Biochemist: A tryptophan on a β-strand stands out in this site on the energy transducer TonB from Sphingomonas.

The target sequence is: MDETPPRWLRGRLNDGDYPGAVGEAGIHGTVTVKFMVWTDGRVRTCEILRSSGNPTLDDTTCRLIQKRFRYRPSLDADGHPVPAWLIENHEWVIQGG

The starting minibinder is: MKEYYLKAPVDDPEIIELYFELQSGKLNKKEALKIVKKIKKLAKENRAKSPFPMYLPVDVPEN

The predicted pose of the binder on its target:
């Protein structure tokens, strides 16, 4: 039986989640993060692999992924849930006002 | 989605650099597949340092 990666079930990052958006315009940035999907499908340990160049975007990305994202956990070859590391890219495009 | 996951040690700096090249959006399908092959080769040579599996989301262009 084949092992399987974690499968995203729910959780989103929206432009309005950026806490510094009021009065800021044209905020762009791509954050690459590494995190562990635990056996209960929750995210633990989020690390920045490539910063967006904006530490607020970086911190917000990791914090909200840990808070909001839920996965079906990774399964090993025997079908048992195991923790697994996953990488995600998120592009922030904040138009601002 | 055309996305799939590679099992690879994501804490390996060579693999991460190749992954970022793949994600640059500047590669055609042929070039992207060469990068994926390099990542797979390195993953076999570099035994995982973590007891847990590690997965990279890969998105290969169609042209």
């Amino acid at each position: 039986m084949d092992e399987t990666p974690p499968r995203w079930l729910r959780g989103r990052l929206n432009d309005g989640d950026y806490p510094g958006a009021v009065g800021e315009a044209g905020i762009h940035g791509t954050v690459t993060v590494k995190f562990m999907v635990w056996t209960d499908g929750r995210v633990r340990t989020c690390e920045i692999l490539r910063s967006s160049g904006n530490p607020t975007l970086d911190d917000t990305t990791c914090r909200l992924i840990q808070k909001r994202f839920r996965y079906r956990p990774s399964l090993d070859a025997d079908g048992h849930p195991v923790p697994a590391w996953l990488i995600e890219n998120h592009e922030w495009v904040i138009q601002g006002g | 989605m055309k996305e799939y996951y590679l099992k690879a040690p994501v804490d390996d700096p060579e693999i991460i650099e190749l992954y970022f090249e793949l994600q640059s959006g500047k590669l055609n399908k042929k070039e992207a597949l060469k990068i994926v092959k390099k990542i797979k080769k390195l993953a076999k040579e570099n035994r995982a340092k973590s007891p847990f599996p590690m997965y990279l989301p890969v998105d290969v262009p169609e042209n």

How do they meet?

Structural biologist: The binder's second strand pairs with the target strand carrying that tryptophan, W85, and I87, while its first helix rests against the target nearby. All structures and binding effects here are computed, with nothing measured experimentally. Each design is compared with its parent, the best design so far.

Biochemist: Binder F20, on that helix, lies against target T32 and R50. How do the predictions classify F20K: affinity-enhancing, affinity-reducing or neutral?

Structural biologist: Strongly affinity-reducing, as predicted against the parent, which stays. No reliable bound arrangement emerges. Lysine removes the ring and may bring an unwelcome positive charge near R50.

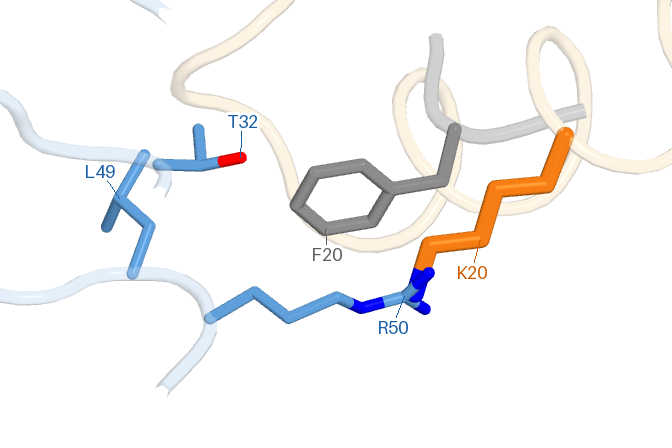
F20K laid onto the parent's pose near target T32, L49 and R50, with the old side chain gray, the new one orange and target residues blue. These views use one predicted model apiece and draw its polar contacts as dashes; the description keeps to bonds found in a majority of the models.

Biochemist: Binder P57, in the second strand, touches target I87. Does P57L favour binding or disfavour it?

Structural biologist: It greatly favours predicted binding, and this design becomes the parent. L57 makes a backbone hydrogen bond with target I87 and packs against E88. Leucine has the backbone NH that proline lacks, which probably extends the strand pairing. Elsewhere, binder Y55 gains a hydrogen bond to target T4's backbone.

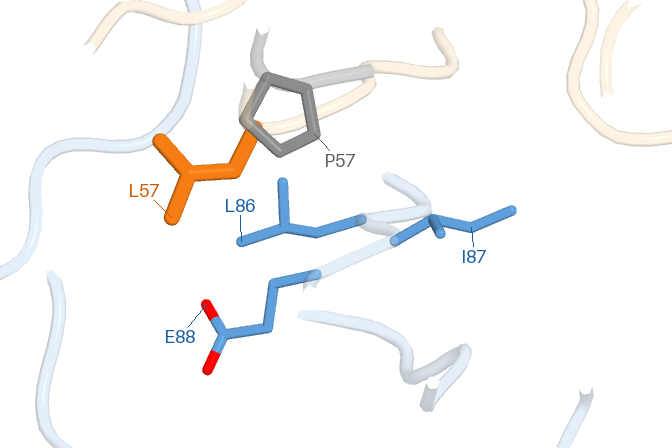
P57L beside target L86, I87 and E88.

Biochemist: With leucine engaging target I87 and E88, is the L57I variant a stronger binder than the parent?

Structural biologist: No, it is predicted to be weaker, so leucine stays. Isoleucine keeps those contacts and adds target L86, though binder Y55 loses its bond to T4. Branching close to the backbone may fit less well.

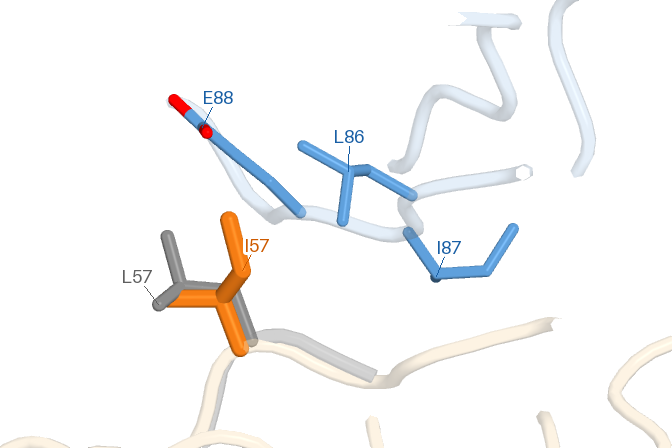
L57I beside target L86, I87 and E88.

Biochemist: Binder K7, in the first strand, forms a salt bridge with target E3. Tell me if K7N compromises binding.

Structural biologist: No, predicted binding is about the same, and the parent keeps lysine. Asparagine only grazes E3, suggesting that the salt bridge contributes little.

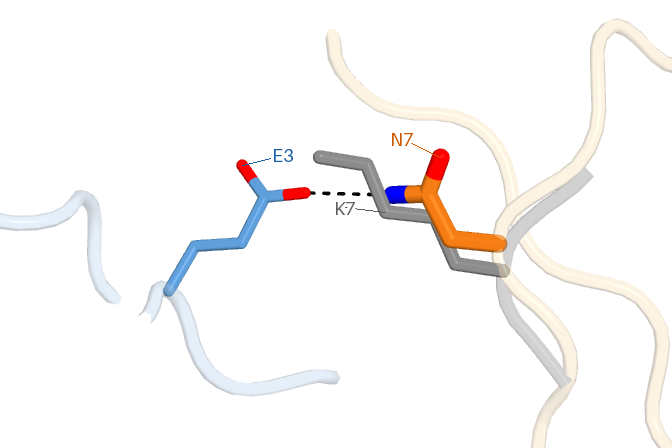
K7N beside target E3.

Biochemist: Binder loop residue F52 touches target M36 and P83, and strand residue M54 touches W85. How would you classify F52Y with M54Q?

Structural biologist: Affinity-enhancing in the prediction, so both carry forward. The new residues keep the same partners, while binder V10 gains contact with target K34 and W85. Greater polarity may suit these positions, but neither replacement can be credited alone.

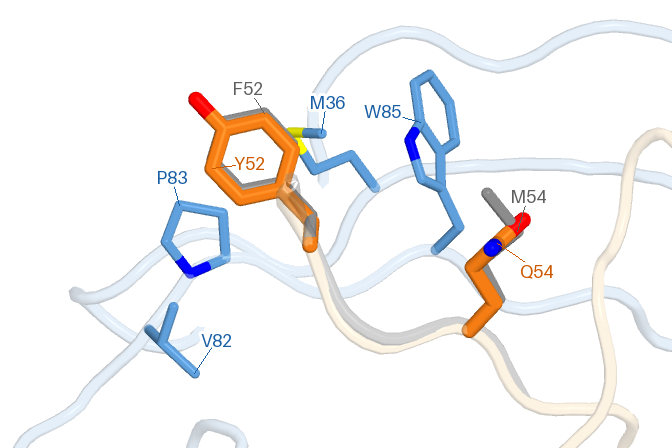
F52Y and M54Q with target M36, V82, P83 and W85.

Biochemist: Binder R47 sits in a loop without lasting target contact. Does R47K favour binding or disfavour it?

Structural biologist: Neither, the prediction suggests, and arginine stays. Lysine keeps the charge and likewise finds no steady partner on the target.

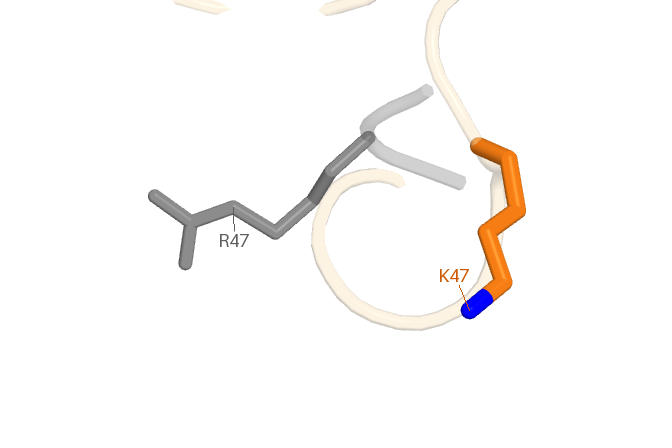
R47K, with no target residue close enough to draw.

Biochemist: Binder P53 touches target E3 and V82 and pairs with W85's backbone. Is the P53A variant a stronger binder than the parent?

Structural biologist: Yes, it is modelled as stronger and becomes the parent. Alanine keeps the W85 pairing, packs against target A84 and adds a backbone hydrogen bond with P83. Again, freeing a backbone NH probably lengthens the pairing.

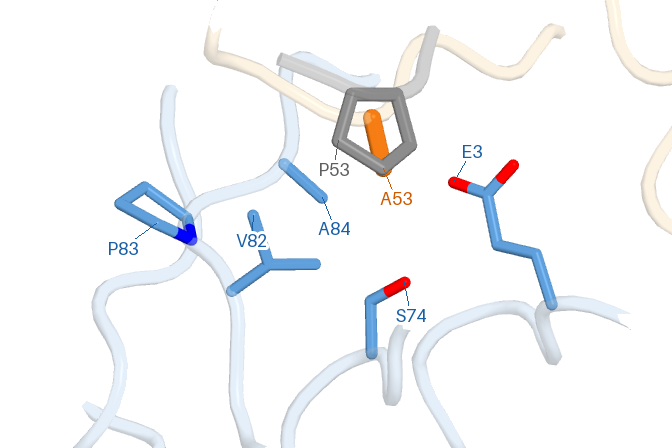
P53A among target E3, S74, V82, P83 and A84.

Biochemist: Binder Y5, in the first strand, rests on target P5 and L86. Does Y5A compromise binding?

Structural biologist: No, computed binding is intact, though without a gain the parent stays. Alanine reaches only P5, so the ring's packing appears dispensable.

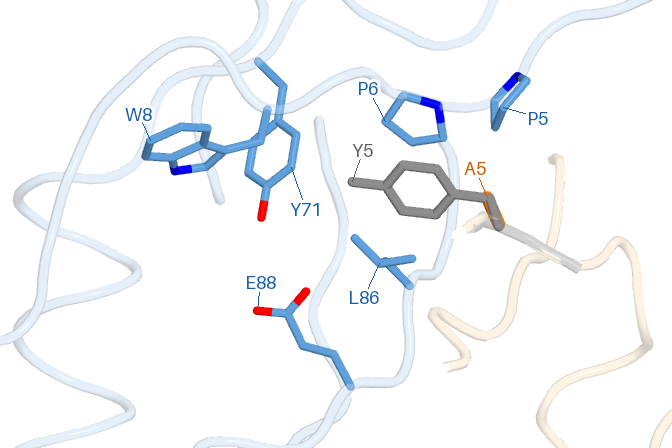
Y5A with target P5, P6, W8, Y71, L86 and E88.

Biochemist: Binder F20 now covers target T32, L49 and R50. Which class does F20Q fall into?

Structural biologist: Sharply affinity-reducing, by prediction, so it is dropped. Glutamine touches T32 and R50 and hydrogen-bonds to T32, but loses L49. A polar bond apparently cannot replace the ring's broad nonpolar surface.

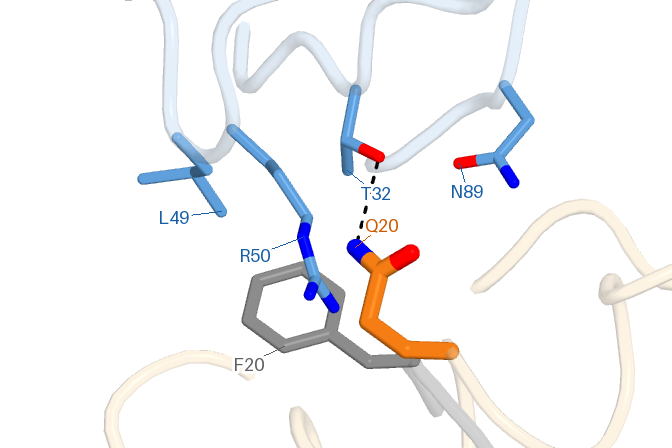
F20Q near target T32, L49, R50 and N89.

Biochemist: Does F20D, replacing that same ring over T32, L49 and R50, favour binding or disfavour it?

Structural biologist: It heavily disfavours predicted binding, and phenylalanine stays. Aspartate forms a salt bridge with target R50 but gives up the packing. This patch seems to value coverage above complementary charge.

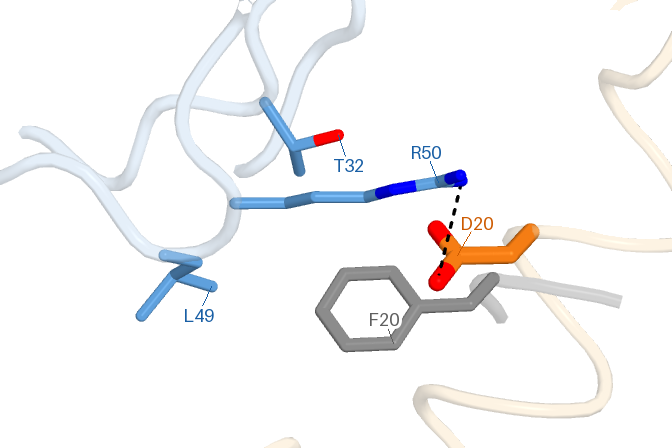
F20D near target T32, L49 and R50.

Biochemist: Binder L57 pairs with target I87 and leans on E88. Does L57Y give a stronger binder than the parent?

Structural biologist: No, a weaker one is expected, so leucine remains. Tyrosine preserves both interactions, and the contacts don't explain the decline.

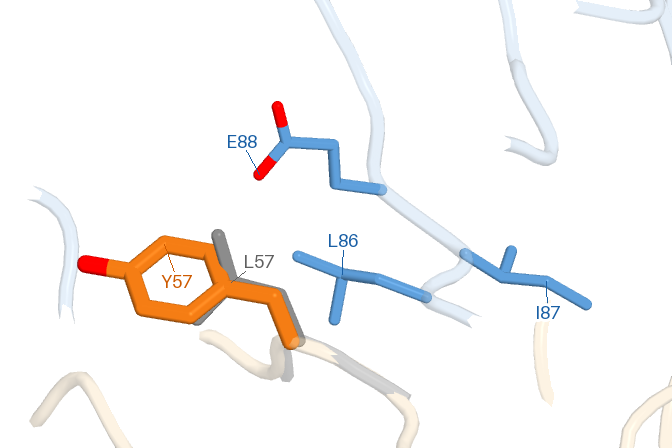
L57Y beside target L86, I87 and E88.

Biochemist: Binder A53 touches target A84 and pairs with P83 and W85. Tell me if A53Q compromises binding.

Structural biologist: Yes, modelled binding is compromised, and alanine is kept. Glutamine additionally reaches target E3 and V82 but loses the P83 hydrogen bond. A small side chain probably lets the backbones approach more closely.

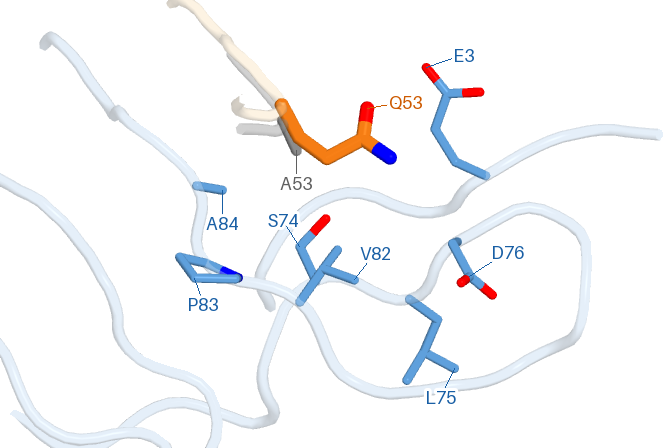
A53Q among target E3, S74, L75, D76, V82, P83 and A84.

Biochemist: Binder loop residue P51 just brushes target V82, while L57 engages I87 and E88. Classify P51D with L57S.

Structural biologist: Predicted affinity falls steeply, so neither is adopted. D51 has no stable target contact, S57 keeps leucine's partners, and binder F20 loses target L49. Serine's smaller surface could matter, but so could the new charge.

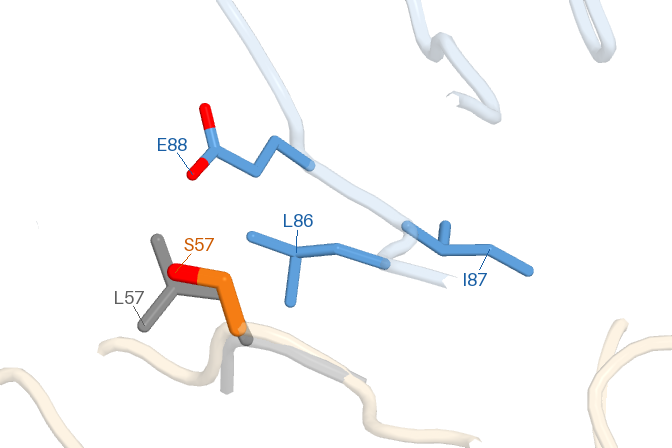
L57S beside target L86, I87 and E88.

Biochemist: Binder Y55 nestles against target E3, P5, P6 and L86 and pairs with W85 and I87; its neighbour L56 touches I87. Does Y55A with L56M favour binding or disfavour it?

Structural biologist: The pair strongly disfavours computed binding, and the parent stands. The binder shifts, and neither new residue holds a target contact. Losing the ring may unseat the strand, although the replacements' effects can't be separated.

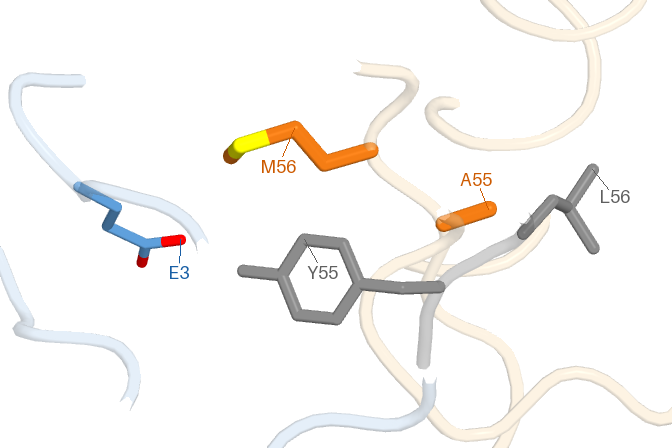
Y55A and L56M near target E3, with the old binder laid onto the new pose.

Biochemist: Y55M alone replaces the ring touching target E3, P5, P6 and L86. Is that design stronger than the parent?

Structural biologist: No, far weaker in the prediction, so tyrosine stays. Methionine keeps the backbone pairing but packs only against P5. Aromatic rings stack well on prolines, which probably helps tyrosine here.

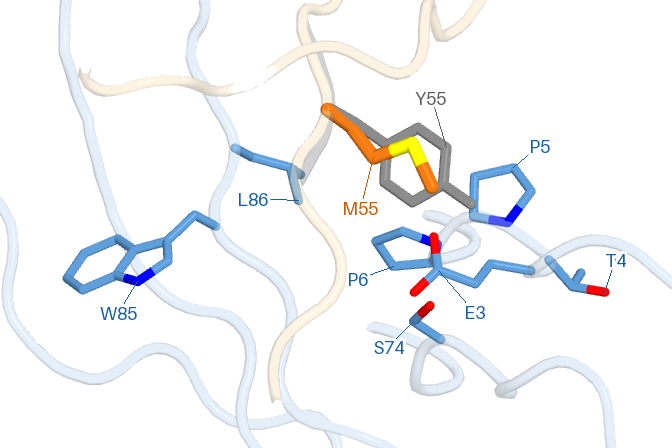
Y55M among target E3, T4, P5, P6, S74, W85 and L86.

Biochemist: Binder V10, in a loop, contacts target K34, W85 and I87. Does V10T compromise binding?

Structural biologist: No, expected binding is essentially unchanged, and valine is retained. Threonine's similar shape probably preserves the packing. It adds a hydrogen bond to K34, while binder Y19 loses its bond to target N89's backbone.

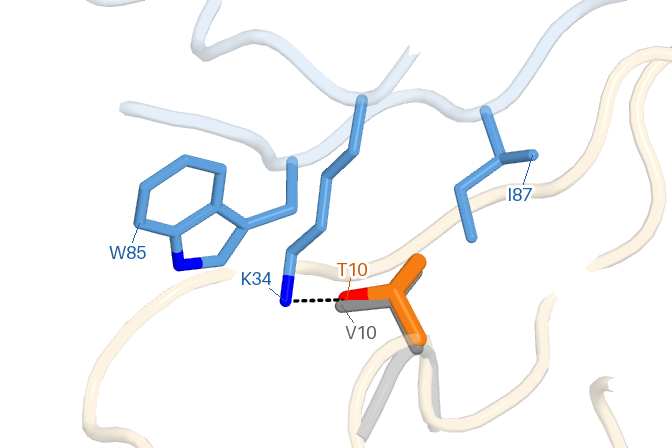
V10T against target K34, W85 and I87.

Biochemist: Binder K7 still has its salt bridge to target E3. How is K7Y classified?

Structural biologist: As severely affinity-reducing in the prediction, so lysine stays. Tyrosine hardly reaches E3, but the same holds for the tolerated asparagine, so the lost bridge doesn't explain it. The ring's bulk may be the problem.

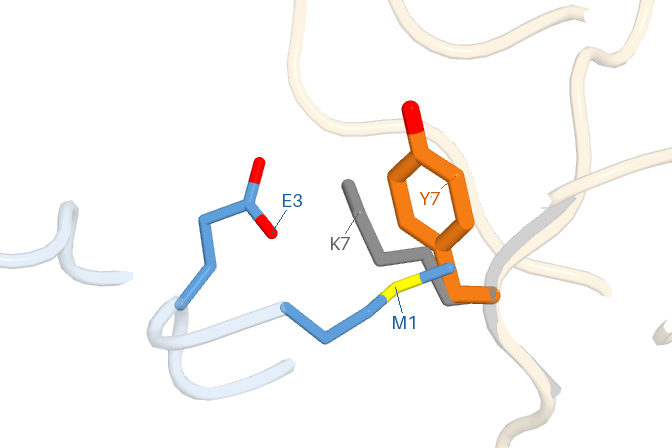
K7Y near target M1 and E3.

Biochemist: Binder Q54 now only skims target W85, while Y55 has its strand pairing and packing around P5 and P6. Does Q54M with Y55K favour binding or disfavour it?

Structural biologist: It greatly disfavours predicted binding, and neither is kept. The binder can't be placed reliably. Losing tyrosine is the likelier cause, given Y55M and the methionine at 54 in earlier parents, but this design doesn't isolate it.

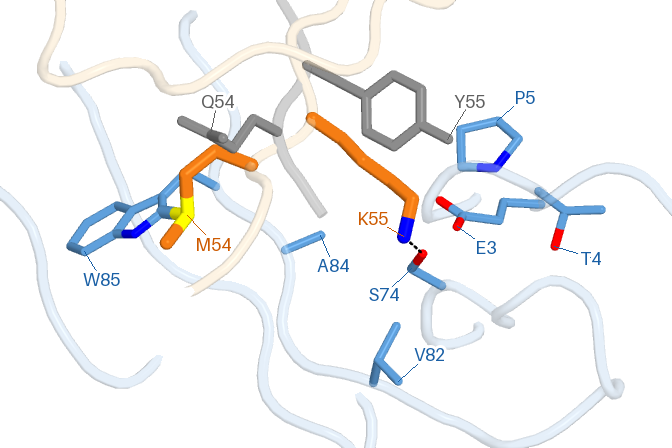
Q54M and Y55K among target E3, T4, P5, S74, V82, A84 and W85.

Biochemist: Which design is best overall?

Structural biologist: The one carrying F52Y, P53A, M54Q and P57L. It is predicted to bind far better than the start, with a confidently modelled interface.

Its sequence is: MKEYYLKAPVDDPEIIELYFELQSGKLNKKEALKIVKKIKKLAKENRAKSPYAQYLLVDVPEN

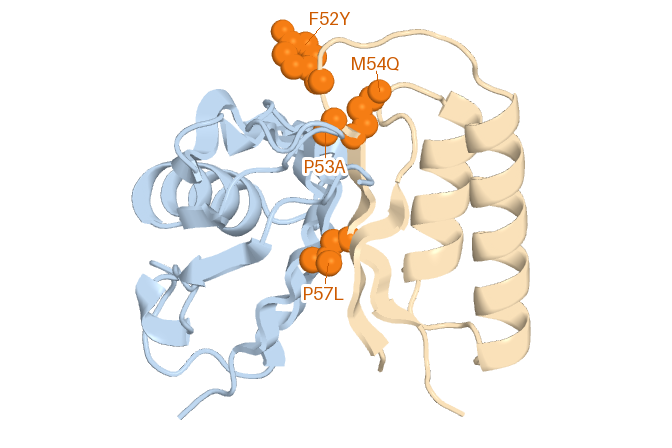
The whole final complex, with the target pale blue, the binder pale orange and side chains differing from the start as orange spheres.

Biochemist: What does this target want from a binder?

Structural biologist: The predictions favour a strand whose positions 53, 55 and 57 pair with the backbone of target P83, W85 and I87. They prefer small alanine at 53 and leucine at 57, where isoleucine and tyrosine fall short. They also favour aromatic anchors: binder Y55 against target P5 and P6, and binder F20 over T32, L49 and R50. Binder Y52 and Q54 help as a pair, while positions 5, 10 and 47 tolerate the replacements tried.

They argue against proline at 53 or 57, glutamine at 53, polar or charged residues at 20, losing the ring at 55, and tyrosine at 7. Backbone pairing and well-fitted packing appear to matter more here than salt bridges.